The antibody Fv in this study covered a patch of large ribosomal subunit protein eL18 from Candidatus Lokiarchaeota, where charged helical surfaces meet neighbouring strands and loops. All structures and outcomes described here are a model's picture of the interface, and none was measured at the bench.

Target sequence: MTHPTGPSNVYIRKLARTLWKTKRPIWRDVSKRLMAPQKNRVEVNLAKLERLTQQGETIVVPGKILANGTLEKSLTIACKAISKSAREKIAASKSKLITIEELLEKNPTGTGVRIII

Starting design: VH: QVQLVESGGNVVQPGRSLRLSCTASGFTFSDYYMHWVRQAPDKGLEWVAIINENGYQKFYADSVKGRFTISRDNSKDTLYLQMNSLRAEDTAVYYCAKDEYTRGRGYRMAVWGQGTTVTVSS VL: DIQMTQSPSTLSASVGDRVTITCRASQSILYFLAWYQQKPGKAPKLLIYKASNLESGVPSRFSGSGSGTEFTLTISGLQPDDFATYYCQQYFDLYTFGQGTKVEIK

The two are predicted to dock like this:
Amino acid sequence: MTHPTGPSNVYIRKLARTLWKTKRPIWRDVSKRLMAPQKNRVEVNLAKLERLTQQGETIVVPGKILANGTLEKSLTIACKAISKSAREKIAASKSKLITIEELLEKNPTGTGVRIII
Amino acid sequence: QVQLVESGGNVVQPGRSLRLSCTASGFTFSDYYMHWVRQAPDKGLEWVAIINENGYQKFYADSVKGRFTISRDNSKDTLYLQMNSLRAEDTAVYYCAKDEYTRGRGYRMAVWGQGTTVTVSS
Amino acid sequence: DIQMTQSPSTLSASVGDRVTITCRASQSILYFLAWYQQKPGKAPKLLIYKASNLESGVPSRFSGSGSGTEFTLTISGLQPDDFATYYCQQYFDLYTFGQGTKVEIK
Repeated sequence: MTHPTGPSNVYIRKLARTLWKTKRPIWRDVSKRLMAPQKNRVEVNLAKLERLTQQGETIVVPGKILANGTLEKSLTIACKAISKSAREKIAASKSKLITIEELLEKNPTGTGVRIII
Repeated sequence: QVQLVESGGNVVQPGRSLRLSCTASGFTFSDYYMHWVRQAPDKGLEWVAIINENGYQKFYADSVKGRFTISRDNSKDTLYLQMNSLRAEDTAVYYCAKDEYTRGRGYRMAVWGQGTTVTVSS
Repeated sequence: DIQMTQSPSTLSASVGDRVTITCRASQSILYFLAWYQQKPGKAPKLLIYKASNLESGVPSRFSGSGSGTEFTLTISGLQPDDFATYYCQQYFDLYTFGQGTKVEIK
């Protein structure tokens, strides 16, 4: 159970609550990671996404995507946050960038979705 | 302006195969998940299959799993349904539908084609 | 598989009536429910998504409510254009339609 701590956190807390209510292990894991303390927050470079994924996968990064590296695969990528440079690189790639809320509403059970940390 | 047009429906014998097509226009086809939904004569709607934007993730109703294959060719803005080992109970009007997202409002099958008729009989 | 049960199967009503159609899910689907209208010989038309959100261009006399396992579609002030068959559809875990409710004008 999460509690609001400020205006910017209201959106994230609402999303985490909805993810939790699905009762799906993947979404509950994402919910916990979205609420993680700053010291434990996830940051993933494009190079790591390229290395760890299969062509055509749908993935969720419950943290920030950073711009180091390149992305050649055609992925569907949901994330909490993304650097300006990483957003530009993904926009020029074969991959699609969406929000975690968008992915949840597209796929409430999370079937076929992987978490990349 | 947004349009989906199904084709390929026919009368076939049980055990035979048929391939349906759905041609899309008026939107960027490769941005959207696509569905097949069918309706037997004088019956309700039955969802058949979904395919994601890049074509790599596919899901099927249990009634067609192993016999039907959904696919897409984004260079031709075309969705396909390959139907093998057809049975009498596959007799239906087959619709394609666009699954679309409106930010803050969720996903829904908002745009449908007119349907194509498949009849499986001796 | 999540089963969707609609009631009633057929309903007769007059222009101006308030009509309520019920849809029940065999397990919780949260708010992942849509309602469709279908007229004979036509493709279905989306009315409501996310249980209560009106699709663009749908008259405000249509409304949806519910969450979890129990959902309703209400038509307030039935019009001649509203006689049709109505389907609920869950989209929480794949996709399942209800059996349909035919609304007939007296």

Numbering runs sequentially along each chain, and binder residues carry the prefix VH or VL. At the outset, VH lay over the target's Q55, G56, T58 and K96, while VL covered K21, T22, P108 and T109. The helix bearing E102, E105 and K106 sat between them. Each round tested a change against the incumbent, the best design so far.

## Round 1: VH Y101R

VH Y101, in CDR-H3, rested against target E102 and was replaced by arginine. Computed binding went down sharply, and the model could no longer place the antibody reliably. A nearby glutamate might seem to invite a positive charge, but the ring's flat surface probably mattered more, and target K106 may have repelled the arginine.

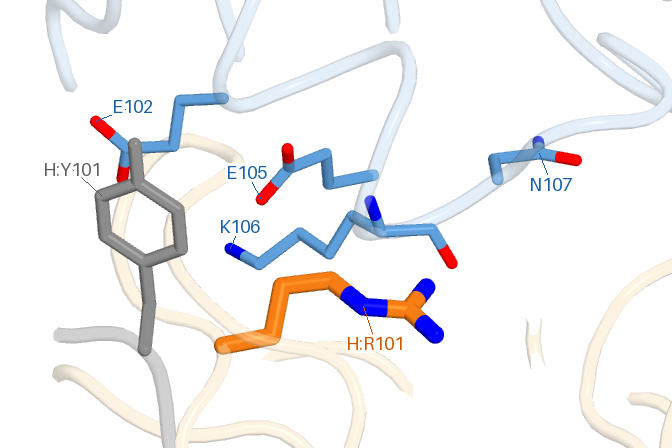
VH Y101R laid onto the earlier pose near target E102, E105, K106 and N107, with the old side chain gray, the new one orange and target residues blue. Only one of the repeated predictions is pictured each time, with dashes for its possible hydrogen bonds; only those that persist from model to model count as bonds in the text.

## Round 2: VH Y56F

This change removed the hydroxyl from VH Y56, a CDR-H2 residue lying across target Q55 and G56. It was strongly disfavored by the calculation. Phenylalanine covered the same residues, so the contacts did not explain the loss, although a hydroxyl may suit this polar loop better than a bare ring.

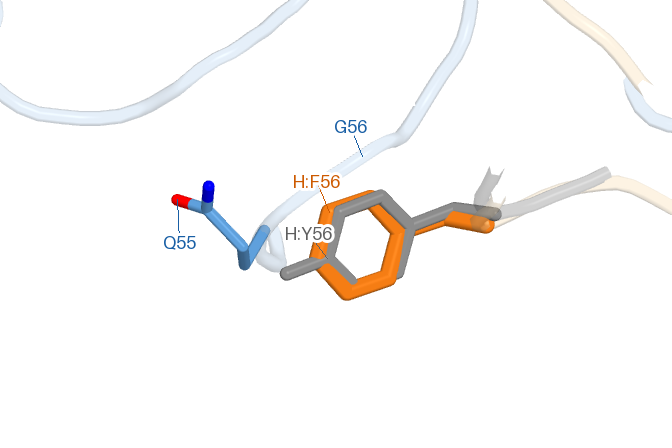
VH Y56F beside target Q55 and G56.

## Round 3: VH Y33E

In CDR-H1, glutamate replaced VH Y33, which leaned on target K106. The result was a large predicted loss. VH E33 kept that contact and added a salt bridge to the lysine, but the bridge between VH D31 and target K96 disappeared. In this setting, the new ion pair apparently could not repay what was given up.

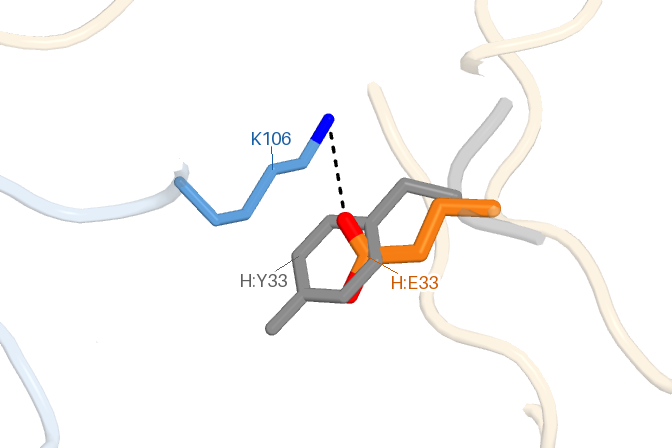
VH Y33E beside target K106.

## Round 4: VL Y91R

VL Y91, in CDR-L3, only grazed target P108 before it was changed to arginine. The modelled interface improved, and this variant became the incumbent.

The arginine made equally little contact, and the visible differences lay in the other chain. VH E53 took over from VH D31 as the salt-bridge partner of target K96, while VH N54 lost its hydrogen bond to the backbone of target S74. The benefit was probably indirect, perhaps a small adjustment in how the Fv was seated.

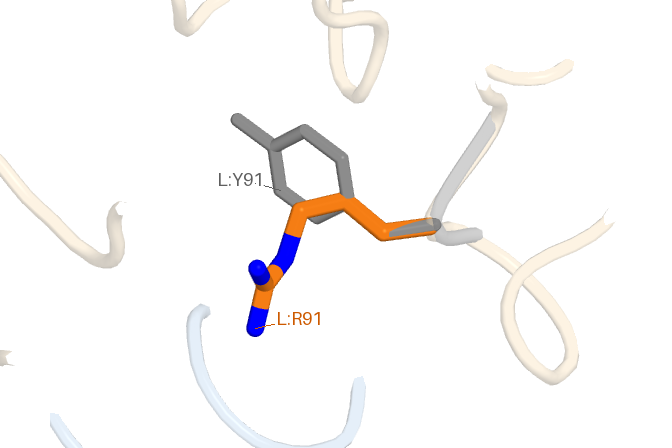
VL Y91R, with no target residue close enough to be drawn.

## Round 5: VL R91V

The new VL R91, at the fringe of target P108, was exchanged for valine. Computed binding fell steeply, and no dependable pose emerged. Tyrosine and arginine had both supported a complex, which suggests that a short, branched side chain was too small to brace the surrounding loops.

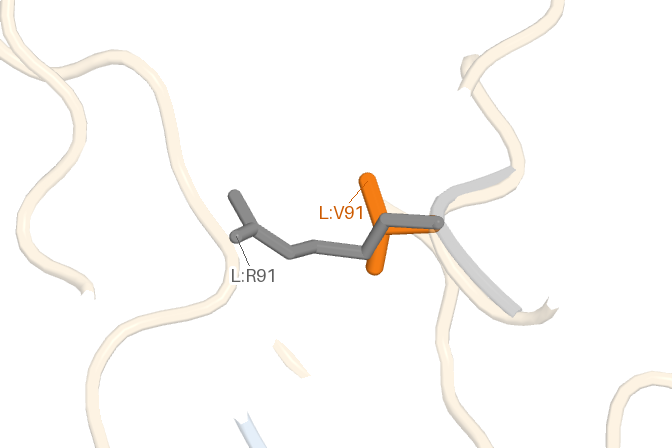
VL R91V laid onto the earlier pose, with no target residue close enough to be drawn.

## Round 6: VL Y95D

Aspartate was substituted for VL Y95, a CDR-L3 residue that brushed target K106. The change was predicted to be highly deleterious. The aspartate found no lasting partner on the target, the pose shifted, and VL Y31 lost a hydrogen bond to target E105. The tyrosine may have done more to shape the binding site than its faint contact implied.

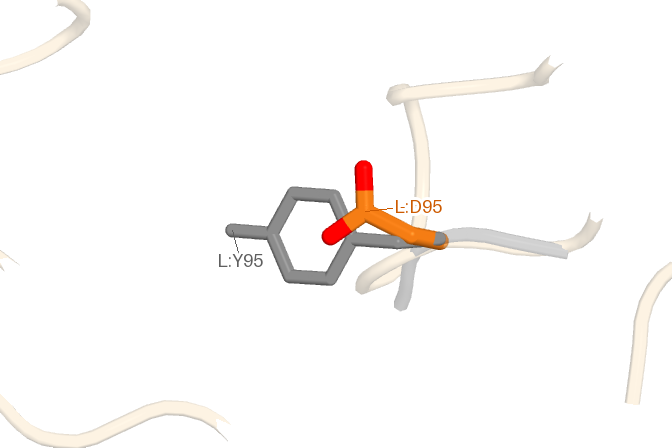
VL Y95D, with the old binder laid onto the new pose and no target residue close enough to be drawn.

## Round 7: VL L30V

VL L30, in CDR-L1, nestled against target K21 and T22 and was shortened to valine. The calculation heavily disfavored the variant and could not settle on a pose. Leucine's extra reach was probably needed to meet the nonpolar parts of these helical side chains.

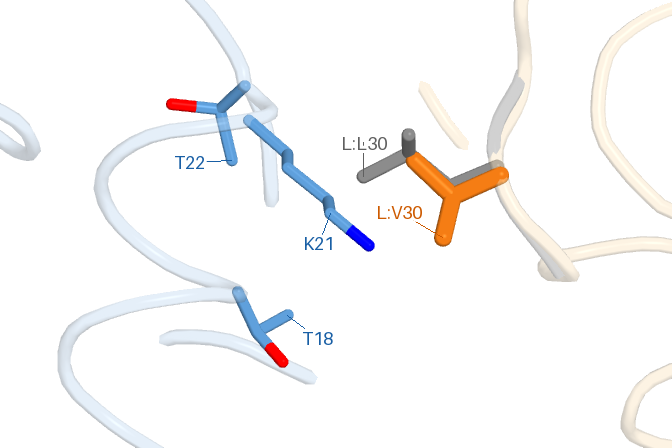
VL L30V laid onto the earlier pose near target T18, K21 and T22.

## Round 8: VH Y56R

In the incumbent, VH Y56 covered target Q55 and G56 and also hydrogen-bonded to Q55. With arginine in its place, computed binding went down.

The arginine merely skimmed the loop, and neighbouring VH Q57 lost its hydrogen bonds to target T58 and the backbone of G112. Closer packing of VL K50 against target E105 did not compensate. Together with round 2, this suggested that the site favored both a ring and a hydroxyl.

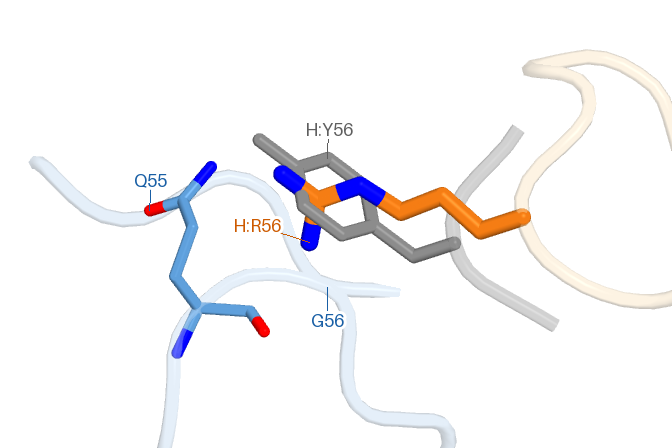
VH Y56R beside target Q55 and G56.

## Round 9: VL F92K

VL F92, in CDR-L3, spanned target T22, P108 and T109, and lysine was put in its place. The modelled interface deteriorated badly. Lysine made only glancing contact with those residues, and the hydrogen bond from VH Y56 to target Q55 was lost. A flexible, charged chain was presumably a poor match for a proline ring and threonine methyl groups.

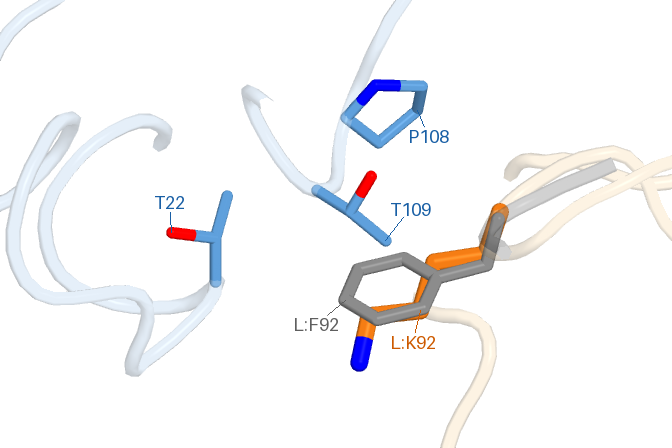
VL F92K beside target T22, P108 and T109.

## Round 10: VL F92M

Methionine was next tried in place of VL F92, over the same threonines and proline. A predicted loss followed, though a smaller one than with lysine. Methionine held on to target T22 and P108 but let go of T109. Its pliable, nonpolar chain seemed to reproduce only part of the ring's coverage.

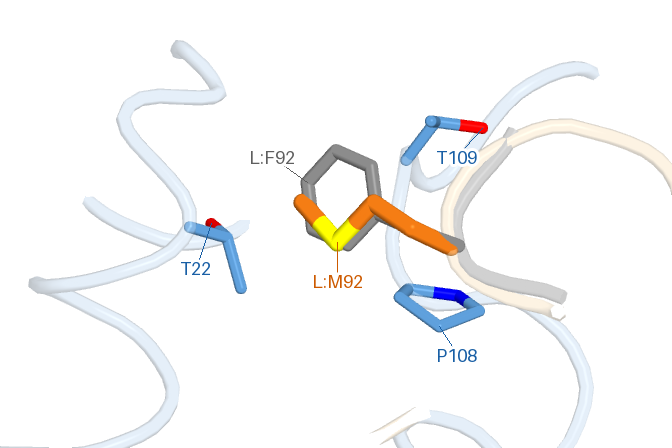
VL F92M beside target T22, P108 and T109.

## Round 11: VL F92L

Leucine then replaced VL F92 at its seat on target T22, P108 and T109. Computed binding dropped markedly.

Leucine missed T22 and scarcely reached the others. Salt bridges formed from VH D31 to target K96 and from VL D93 to target R24, while the VH E53 bridge to K96 and the VH Y56 hydrogen bond to Q55 vanished. Hydrophobicity alone appeared insufficient, since the patch seemed to need the breadth of an aromatic ring.

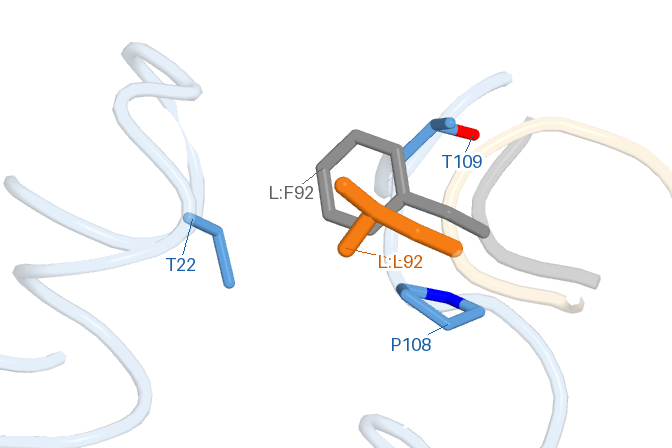
VL F92L beside target T22, P108 and T109.

## Round 12: VH N52W

VH N52, in CDR-H2, had no persistent contact with the target and was enlarged to tryptophan. The change was predicted to be neutral, and the incumbent stayed. The indole settled against target T58, K106 and N107, but VH Q57 lost its hydrogen bonds to target T58 and G112. The added packing and the lost polar contacts probably cancelled out.

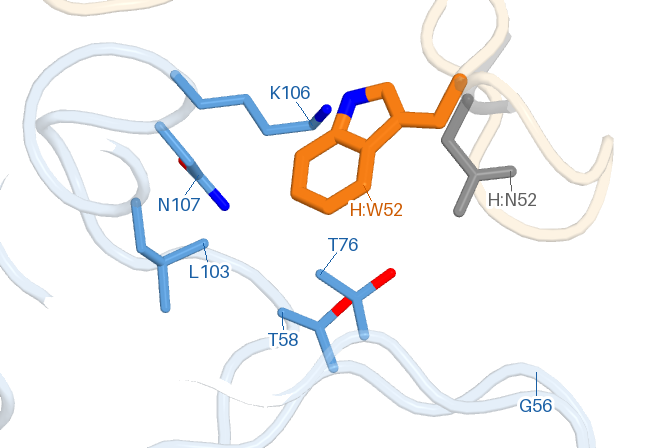
VH N52W among target G56, T58, T76, L103, K106 and N107.

## Round 13: VL Y95F

VL Y95, in light contact with target K106, was stripped of its hydroxyl. This brought a large predicted loss. Phenylalanine held no stable target contact, the pose moved, and the links from VH E53 to target K96 and from VH Y56 to target Q55 broke. Since aspartate had also shifted the pose, both ring and hydroxyl may have helped to orient the Fv.

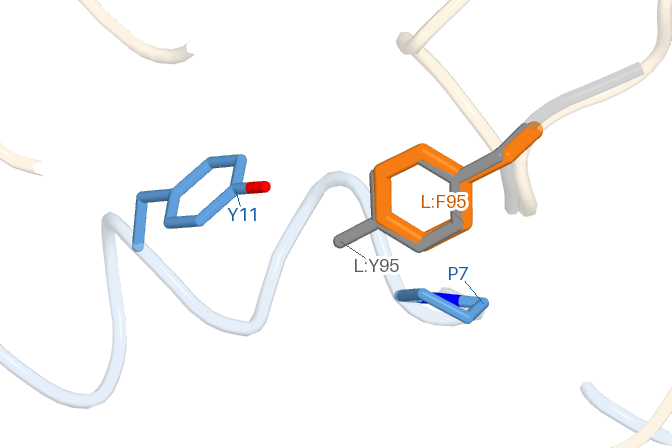
VL Y95F, with the old binder laid onto the new pose and target P7 and Y11 drawn.

## Round 14: VH Y33E

Glutamate again replaced VH Y33 against target K106, this time in a design carrying VL Y91R. Computed binding went up, and the variant became the incumbent.

As in round 3, VH E33 both lay against K106 and formed a salt bridge with it. Here, however, target K96 kept its bridge, now from VH E53, and VH N54 regained its hydrogen bond to the backbone of target S74. The backgrounds differed only at VL 91, so the arginine may have allowed a seating in which both lysines could be paired.

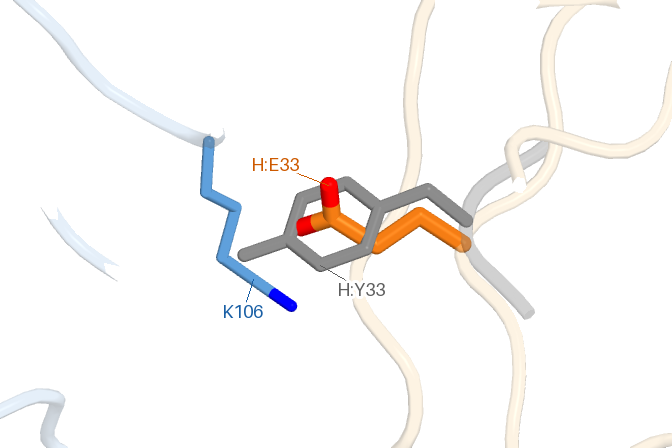
VH Y33E beside target K106.

## What the target favored

The best design carried VL Y91R and VH Y33E. Its interface was modelled with confidence, and its predicted binding was far better than that of the starting design.

Final design: VH: QVQLVESGGNVVQPGRSLRLSCTASGFTFSDYEMHWVRQAPDKGLEWVAIINENGYQKFYADSVKGRFTISRDNSKDTLYLQMNSLRAEDTAVYYCAKDEYTRGRGYRMAVWGQGTTVTVSS VL: DIQMTQSPSTLSASVGDRVTITCRASQSILYFLAWYQQKPGKAPKLLIYKASNLESGVPSRFSGSGSGTEFTLTISGLQPDDFATYYCQQRFDLYTFGQGTKVEIK

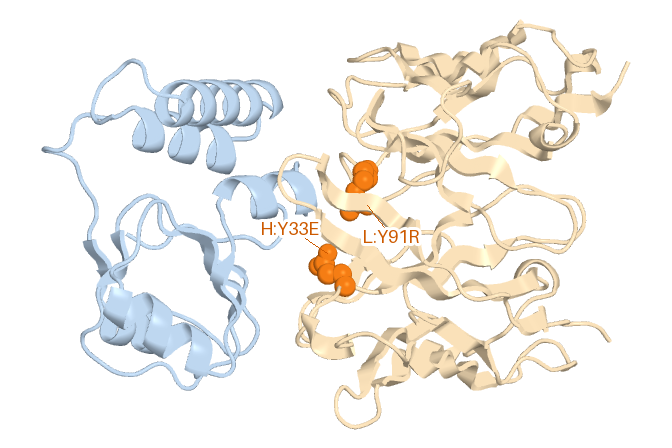
The whole final complex, with the target pale blue, the binder pale orange and the side chains that differ from the start as orange spheres.

The predictions favored acidic partners for target K96 and K106, supplied by VH E53 and VH E33, although E33 helped only alongside VL R91. Target E102 and E105 were met by the rings of VH Y101 and VH Y107, with VL K50 and VL Y31 adding polar contacts to E105. The target's T22, P108 and T109 were best served by phenylalanine at VL 92, K21 and T22 by leucine at VL 30, and Q55 and G56 by tyrosine at VH 56.

The calculations argued against shrinking these nonpolar side chains, trading the rings at VH 56, VH 101 or VL 92 for positive charges, and adding bulk that displaced VH Q57. They also favored keeping tyrosine at VL 95 and a large side chain at VL 91, even though those positions hardly met the target.